The target is the Cro repressor, with the sequence: MAEKTPPKIKLKAARTNADFSAKEVAEIVGKNYQTILSYEKDSTEIPMSLAIKLAEIYDYPIDFIFLGKTTEYKRFKAS

The starting design is a 91-residue minibinder: SMKILRRVSKRIARRKYKRLLRFIREVVKDEKTKKKLEKIAKEFLKEALKEAEKAENPEEYLKIMNKLMRKYLKKMPKDFRKLWEKIYGVQ

A model of the two together, with the target as the first chain:
Amino acid sequence: MAEKTPPKIKLKAARTNADFSAKEVAEIVGKNYQTILSYEKDSTEIPMSLAIKLAEIYDYPIDFIFLGKTTEYKRFKAS
Amino acid sequence: SMKILRRVSKRIARRKYKRLLRFIREVVKDEKTKKKLEKIAKEFLKEALKEAEKAENPEEYLKIMNKLMRKYLKKMPKDFRKLWEKIYGVQ
Repeated sequence: MAEKTPPKIKLKAARTNADFSAKEVAEIVGKNYQTILSYEKDSTEIPMSLAIKLAEIYDYPIDFIFLGKTTEYKRFKAS
Repeated sequence: SMKILRRVSKRIARRKYKRLLRFIREVVKDEKTKKKLEKIAKEFLKEALKEAEKAENPEEYLKIMNKLMRKYLKKMPKDFRKLWEKIYGVQ
């Protein structure tokens, strides 16, 4: 049996790959729309409870969602 | 709104089904076994969509989804289930 691991992706990519708008997600998790967008730009301080809930909604394992600044993600992917 | 919640719940169910189906197709080589697991995955989707129509609370639906996923993974071969759990956990 072949082993596969999912790629590590940004929070926004997990949302858009799951075909959710930020407005839908904000309503489901009880957050302001701008709060969702802000964490997608910089998820460094995202509450872990919210990150876990978003990972479950997007059906993506939280260990493979990059949490941090976008500039850090670009450096990560380049290595 | 309940309309948004049910739409989102159905999307969650379909995405989990698609991920399970993709995983089956990627890791199971025997065609007879592959078809059997795809049938089990389709049964999971049918039940998950039925529960999505009744969804009134996103956290409750996620718990139901995780319970359904565990139920249907138990119907699959032990080595397949363990590989899934290693990569995705039991959610």

The site combines the target's hydrophobic Phe20, Ile28 and Ile57 with its acidic Glu24, Glu27, Glu56 and Asp59, its basic Lys53, and a loop near its N-terminus. The binder meets it mainly with helices 1, 3 and 4. All structures and binding outcomes here are computed, with no measurements behind them. Each mutant changes one binder residue and is compared with the parent sequence, meaning the best design so far.

Lys16, on binder helix 1, lies against the target's Asp59 and forms a salt bridge with it. Is Lys16Tyr likely to reinforce the interaction?

No, it is predicted to undermine it. The mutant cannot be placed reliably on the target, so its contacts are unknown. A neutral ring presumably cannot replace the positive charge that pairs with Asp59.

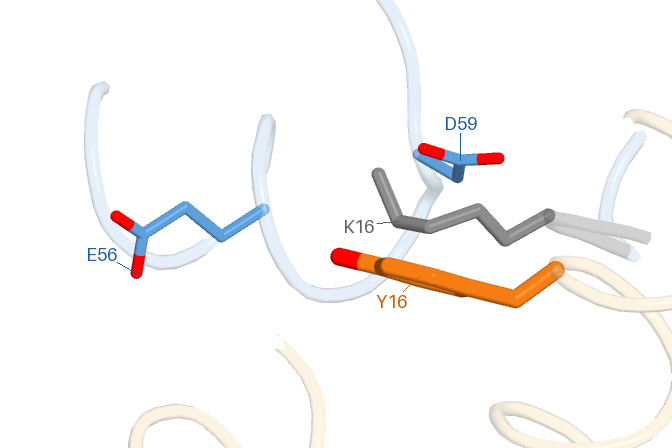
Lys16Tyr beside the target's Glu56 and Asp59, with the old side chain gray, the new one orange and target residues blue. These views use one predicted model apiece and draw its polar contacts as dashes; a bond that most other predictions lack is treated as absent in the text.

Glu26, farther along helix 1, touches the target's Lys4. Should Glu26His be considered a downgrade from the parent sequence?

Yes, it is a predicted downgrade. No dependable model of the complex emerges, but glutamate can attract a lysine in a way that a mostly neutral histidine cannot, which may explain the loss.

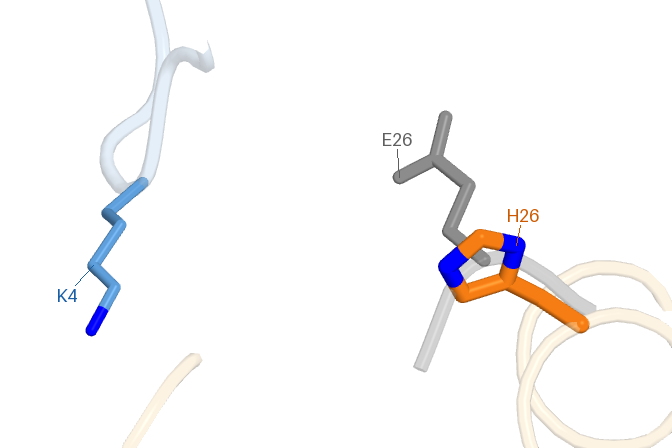
Glu26His next to the target's Lys4.

Ile4, near the start of helix 1, rests on the target's Glu27. Does Ile4Leu strengthen binding?

No, predicted binding stays about the same. Leucine touches the target's Glu24 as well as Glu27. Elsewhere, binder Ile87 reaches target Glu3, while binder Phe80 leaves target Met1. The two isomers seem to serve equally well, and the parent sequence stays.

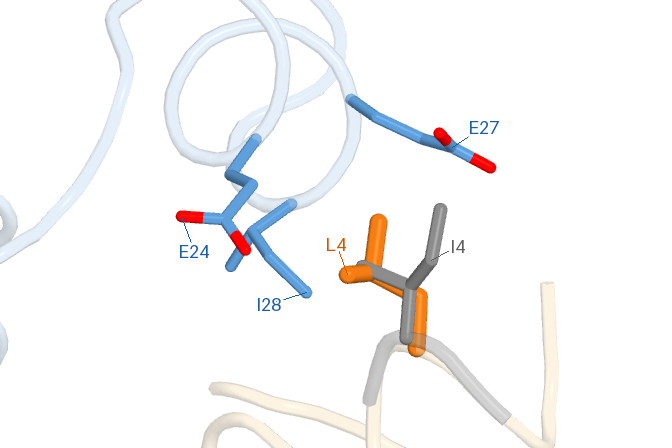
Ile4Leu with the target's Glu24, Glu27 and Ile28.

Leu83, on binder helix 4, contacts the target's Met1 and Glu3. What is your best estimate: does Leu83Asn strengthen, weaken or preserve binding?

It preserves it, by the computed estimate. Asparagine makes no lasting contact with the target, which suggests that the leucine's contacts at this end of the target chain contribute little.

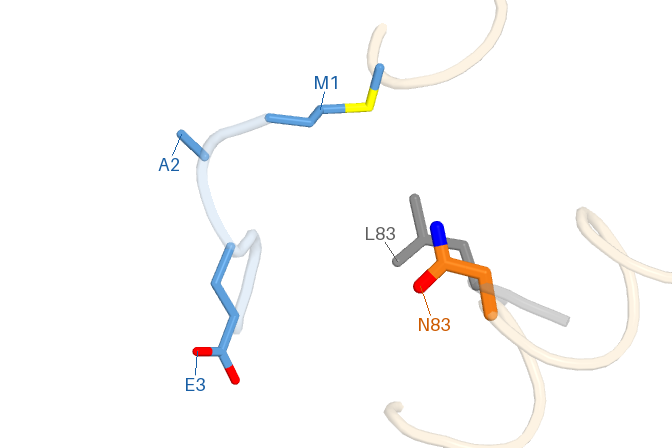
Leu83Asn with the target's Met1, Ala2 and Glu3.

Val8, on helix 1, sits against the target's Phe20 and Ile28. After Val8Ser, does binding go down?

No, it is predicted to stay level. Serine keeps the contact with Ile28 but loses Phe20, and binder Leu83 parts from target Glu3. A small polar residue might be expected to do worse on a hydrophobic patch, and the contacts do not explain the tolerance.

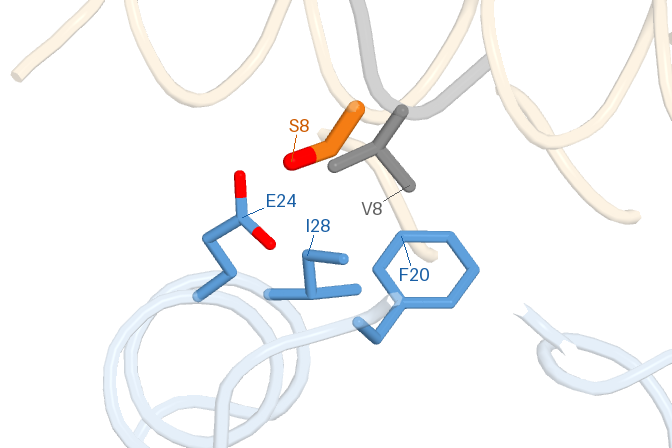
Val8Ser with the target's Phe20, Glu24 and Ile28.

Tyr88, on helix 4, leans on the target's Pro61. Is the interaction likely to be reinforced by Tyr88Val?

No, the prediction is that it is undermined, and the mutant's position on the target is uncertain. An aromatic ring offers proline a broad face to lie against, and valine is probably too short to do the same.

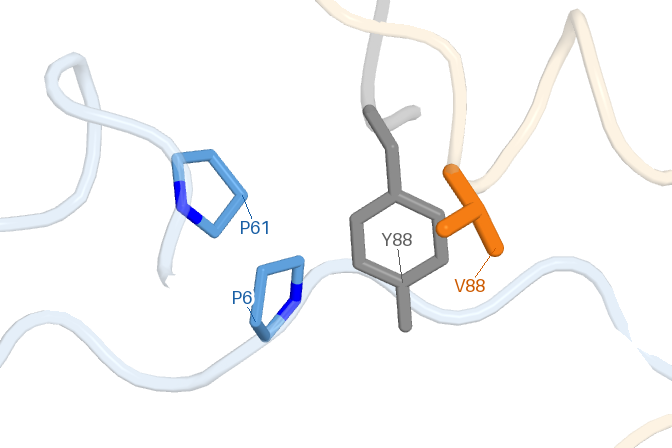
Tyr88Val with the target's Pro6 and Pro61.

The binder's neighboring Ile87 touches Lys4 and Pro6 in the target's N-terminal loop. Would Ile87His count as a downgrade?

Yes, it is computed to be one. Without a trustworthy bound structure the reason is tentative, but the more polar histidine may be a poorer partner for the proline ring and the hydrocarbon part of the lysine.

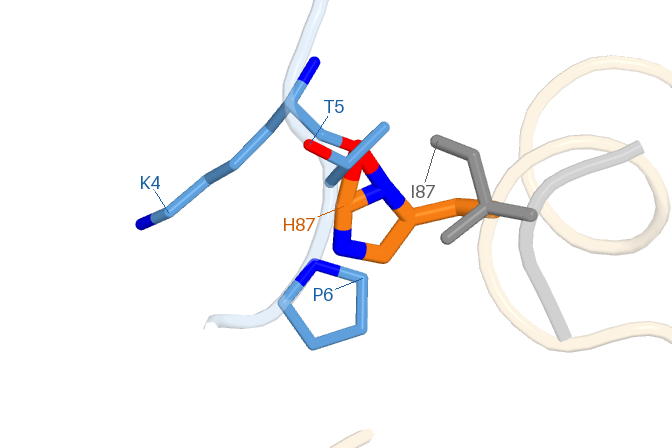
Ile87His with the target's Lys4, Thr5 and Pro6.

Arg19, on helix 1, joins binder Lys16 in forming salt bridges to the target's Asp59. Does Arg19Ile make the binder hold more tightly?

No, predicted binding gets weaker, and no convincing arrangement of the complex is found. As at position 16, the likely cost is the removal of a positive partner for Asp59.

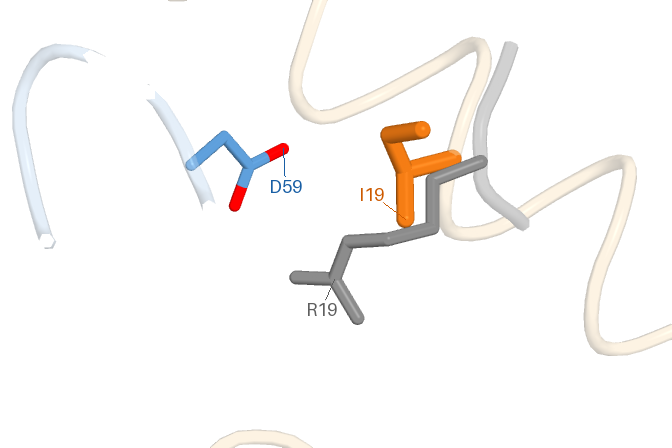
Arg19Ile beside the target's Asp59.

The binder's Glu59, on helix 3, lies along the target's Lys53 and makes a salt bridge with it. Would you estimate that Glu59Asp strengthens, weakens or preserves binding?

It strengthens it, by this prediction, and the mutant becomes the parent sequence. Aspartate keeps the salt bridge without the packing, and binder Phe80 loses touch with target Met1. A shorter side chain may give up less freedom in pairing with the lysine, though the contacts alone do not account for the gain.

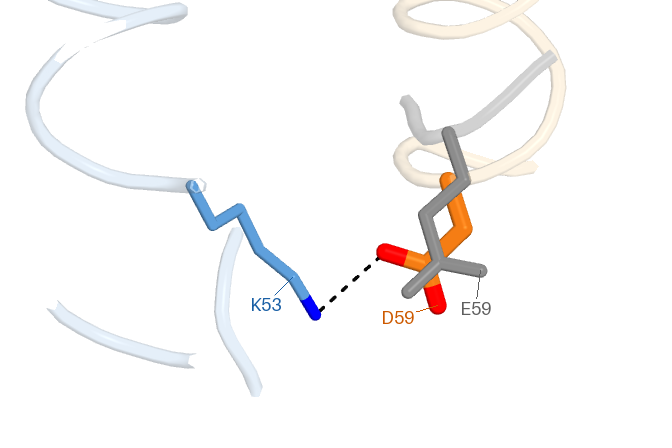
Glu59Asp beside the target's Lys53.

In this parent sequence, binder Ile4 still rests on the target's Glu27. Does binding drop with Ile4Asn?

No, it holds level in the model. Asparagine stays against Glu27 and adds a hydrogen bond to it. That bond may bring little net benefit because both groups could otherwise bond to water.

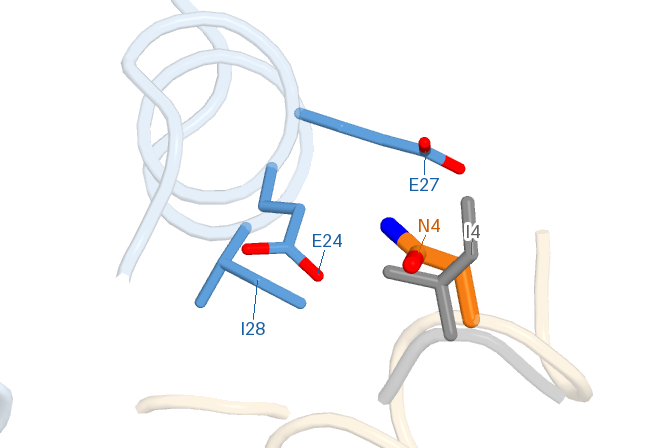
Ile4Asn with the target's Glu24, Glu27 and Ile28.

Pro58, on binder helix 3, touches the target's Ile28. Is Pro58Ile likely to reinforce the interaction?

Yes, it is predicted to reinforce it greatly, and the change joins Glu59Asp in the parent sequence. Isoleucine contacts both Ile28 and Ile57 of the target. Spanning the two probably buries more hydrophobic surface than the compact proline can.

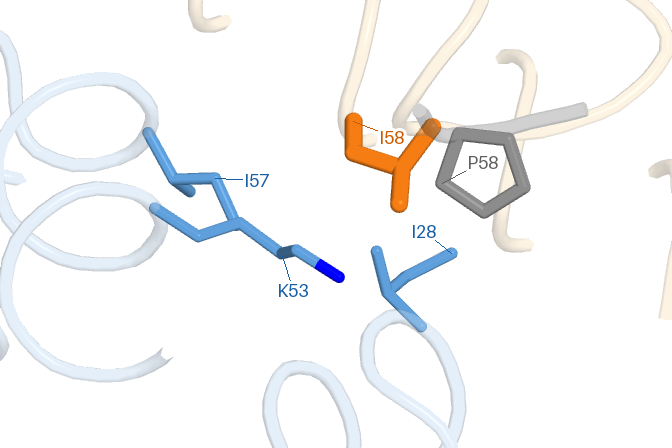
Pro58Ile with the target's Ile28, Lys53 and Ile57.

Binder Arg19 retains its salt bridge to the target's Asp59. Is Arg19Gln, which keeps the position polar, a downgrade?

Yes, and the predicted loss is large. Glutamine only grazes Asp59, and binder Lys16 loses its packing against that residue, although binder Ile4 gains a contact with target Glu24. Since both isoleucine and glutamine fall short, the position appears to need arginine's charge, and perhaps its reach.

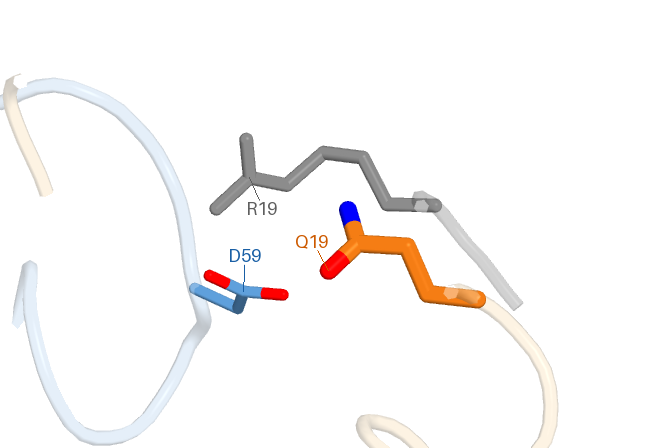
Arg19Gln beside the target's Asp59.

The binder's Ile58 now spans the target's Ile28 and Ile57. Does Ile58Leu strengthen binding?

No, modelled binding gets weaker, so isoleucine stays. Leucine touches both residues and also the target's Lys53, but binder Leu62 loses the contact it has with target Ile57 in the parent sequence. Shape seems to matter along with hydrophobicity, as the different branching may disturb the packing nearby.

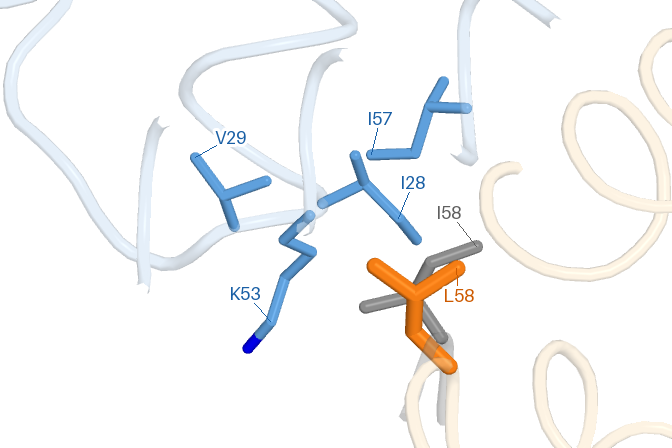
Ile58Leu with the target's Ile28, Val29, Lys53 and Ile57.

Binder Ile4 at this stage only brushes the target's Glu24, Glu27 and Ile28. What would you expect of Ile4Val: stronger, weaker or preserved binding?

Binding is preserved, by the computed estimate. Valine settles against Glu24 and Glu27, and binder Val8 also reaches Glu24. With leucine and asparagine similarly neutral, the exact side chain here seems to matter little.

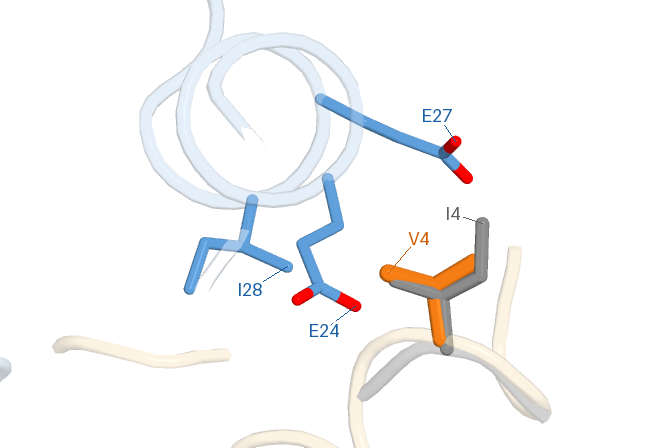
Ile4Val with the target's Glu24, Glu27 and Ile28.

Arg15, on helix 1, hydrogen-bonds to the backbone of the target's Asn17 and lies against its Ala18. After Arg15Asn, does binding go down?

No, it is predicted to go up instead, and the change enters the parent sequence. The new asparagine hydrogen-bonds to the backbone of target Ala18, while binder Ile4 and Val8 both gain packing against target Glu24. A short polar side chain may satisfy the backbone while letting helix 1 sit more snugly.

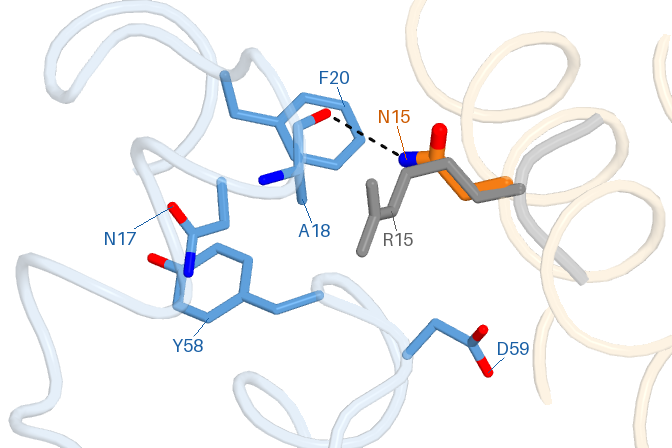
Arg15Asn with the target's Asn17, Ala18, Phe20, Tyr58 and Asp59.

Binder Leu83 now touches just Glu3 on the target. Is the interaction likely to be reinforced by Leu83Lys?

No, it is expected to be left as it is. Despite its opposite charge, lysine forms no stable contact with Glu3 or any other target residue. Together with the asparagine mutant, this suggests that position 83 is peripheral.

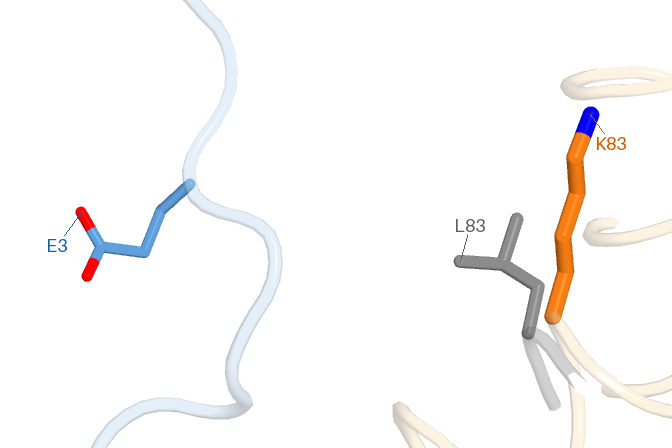
Leu83Lys with the target's Glu3.

Leu62, on binder helix 3, sits against the target's Glu56 and Ile57. Should Leu62Glu be considered a step down from the parent sequence?

Yes, it is a predicted step down. Glutamate loses Ile57 and brings its negative charge close to Glu56, which it still touches. Binder Asn66 also loses a hydrogen bond to Glu56. Repulsion and lost hydrophobic packing probably both contribute.

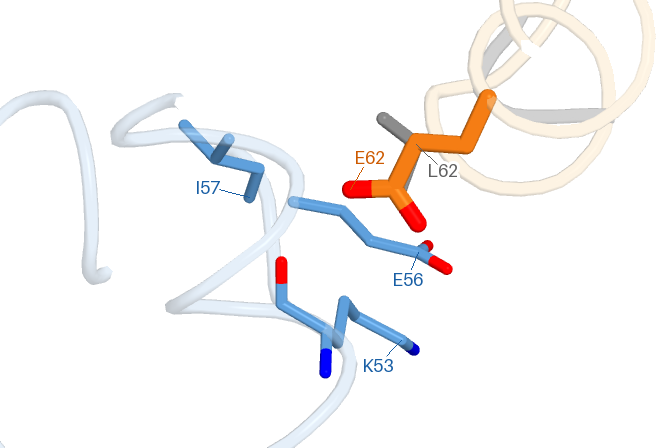
Leu62Glu with the target's Lys53, Glu56 and Ile57.

Arg11, on helix 1, forms a salt bridge with the target's Glu24, lies against its Asp19 and Phe20, and hydrogen-bonds to the Asp19 backbone. Does Arg11Lys strengthen binding?

No, computed binding stays about the same, and arginine is kept. Lysine gives up the packing against Asp19 but retains the other interactions, so either long, positive side chain seems to suit this spot.

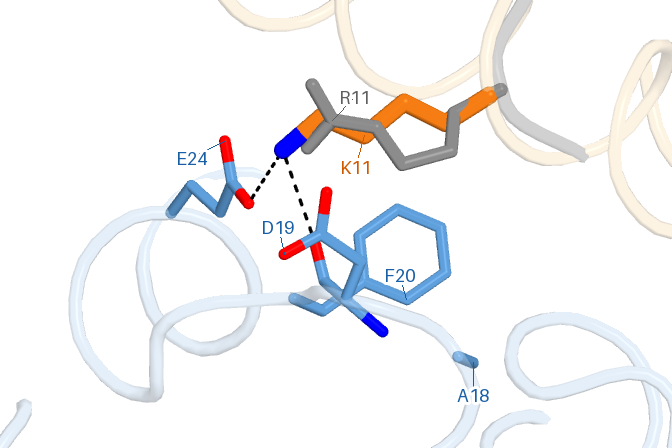
Arg11Lys with the target's Ala18, Asp19, Phe20 and Glu24.

The best design overall carries Arg15Asn, Pro58Ile and Glu59Asp, and is predicted to bind far better than the start: SMKILRRVSKRIARNKYKRLLRFIREVVKDEKTKKKLEKIAKEFLKEALKEAEKAENIDEYLKIMNKLMRKYLKKMPKDFRKLWEKIYGVQ

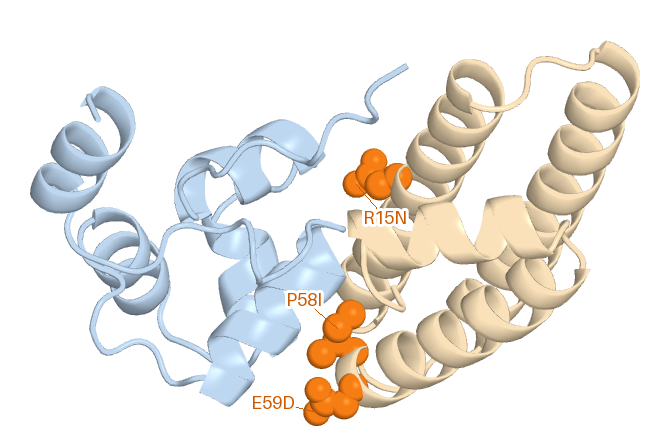
The whole final complex, with the target pale blue, the binder pale orange and the side chains that differ from the start as orange spheres.

The predictions favor a binder that covers the target's Ile28 and Ile57 with hydrophobic side chains and matches the charges around them. On binder helix 3, that means isoleucine at 58, leucine at 62 and a short acidic residue at 59 to pair with target Lys53. On helix 1, they favor Lys16 and Arg19 facing target Asp59, asparagine at 15 to bond with the target backbone, arginine or lysine at 11 near target Glu24, and glutamate at 26, which forms a salt bridge with target Lys4 in the final model. On helix 4, they favor the hydrophobic Ile87 and aromatic Tyr88, both of which end up against target Pro6.

Binder positions 4, 8 and 83 tolerate the changes tried. What the predictions disfavor is removing the charges at 16, 19 or 26, putting an acid at 62 beside target Glu56, and using histidine at 87 or a small side chain such as valine at 88. At 58, even the closely related leucine is predicted to fall short of isoleucine.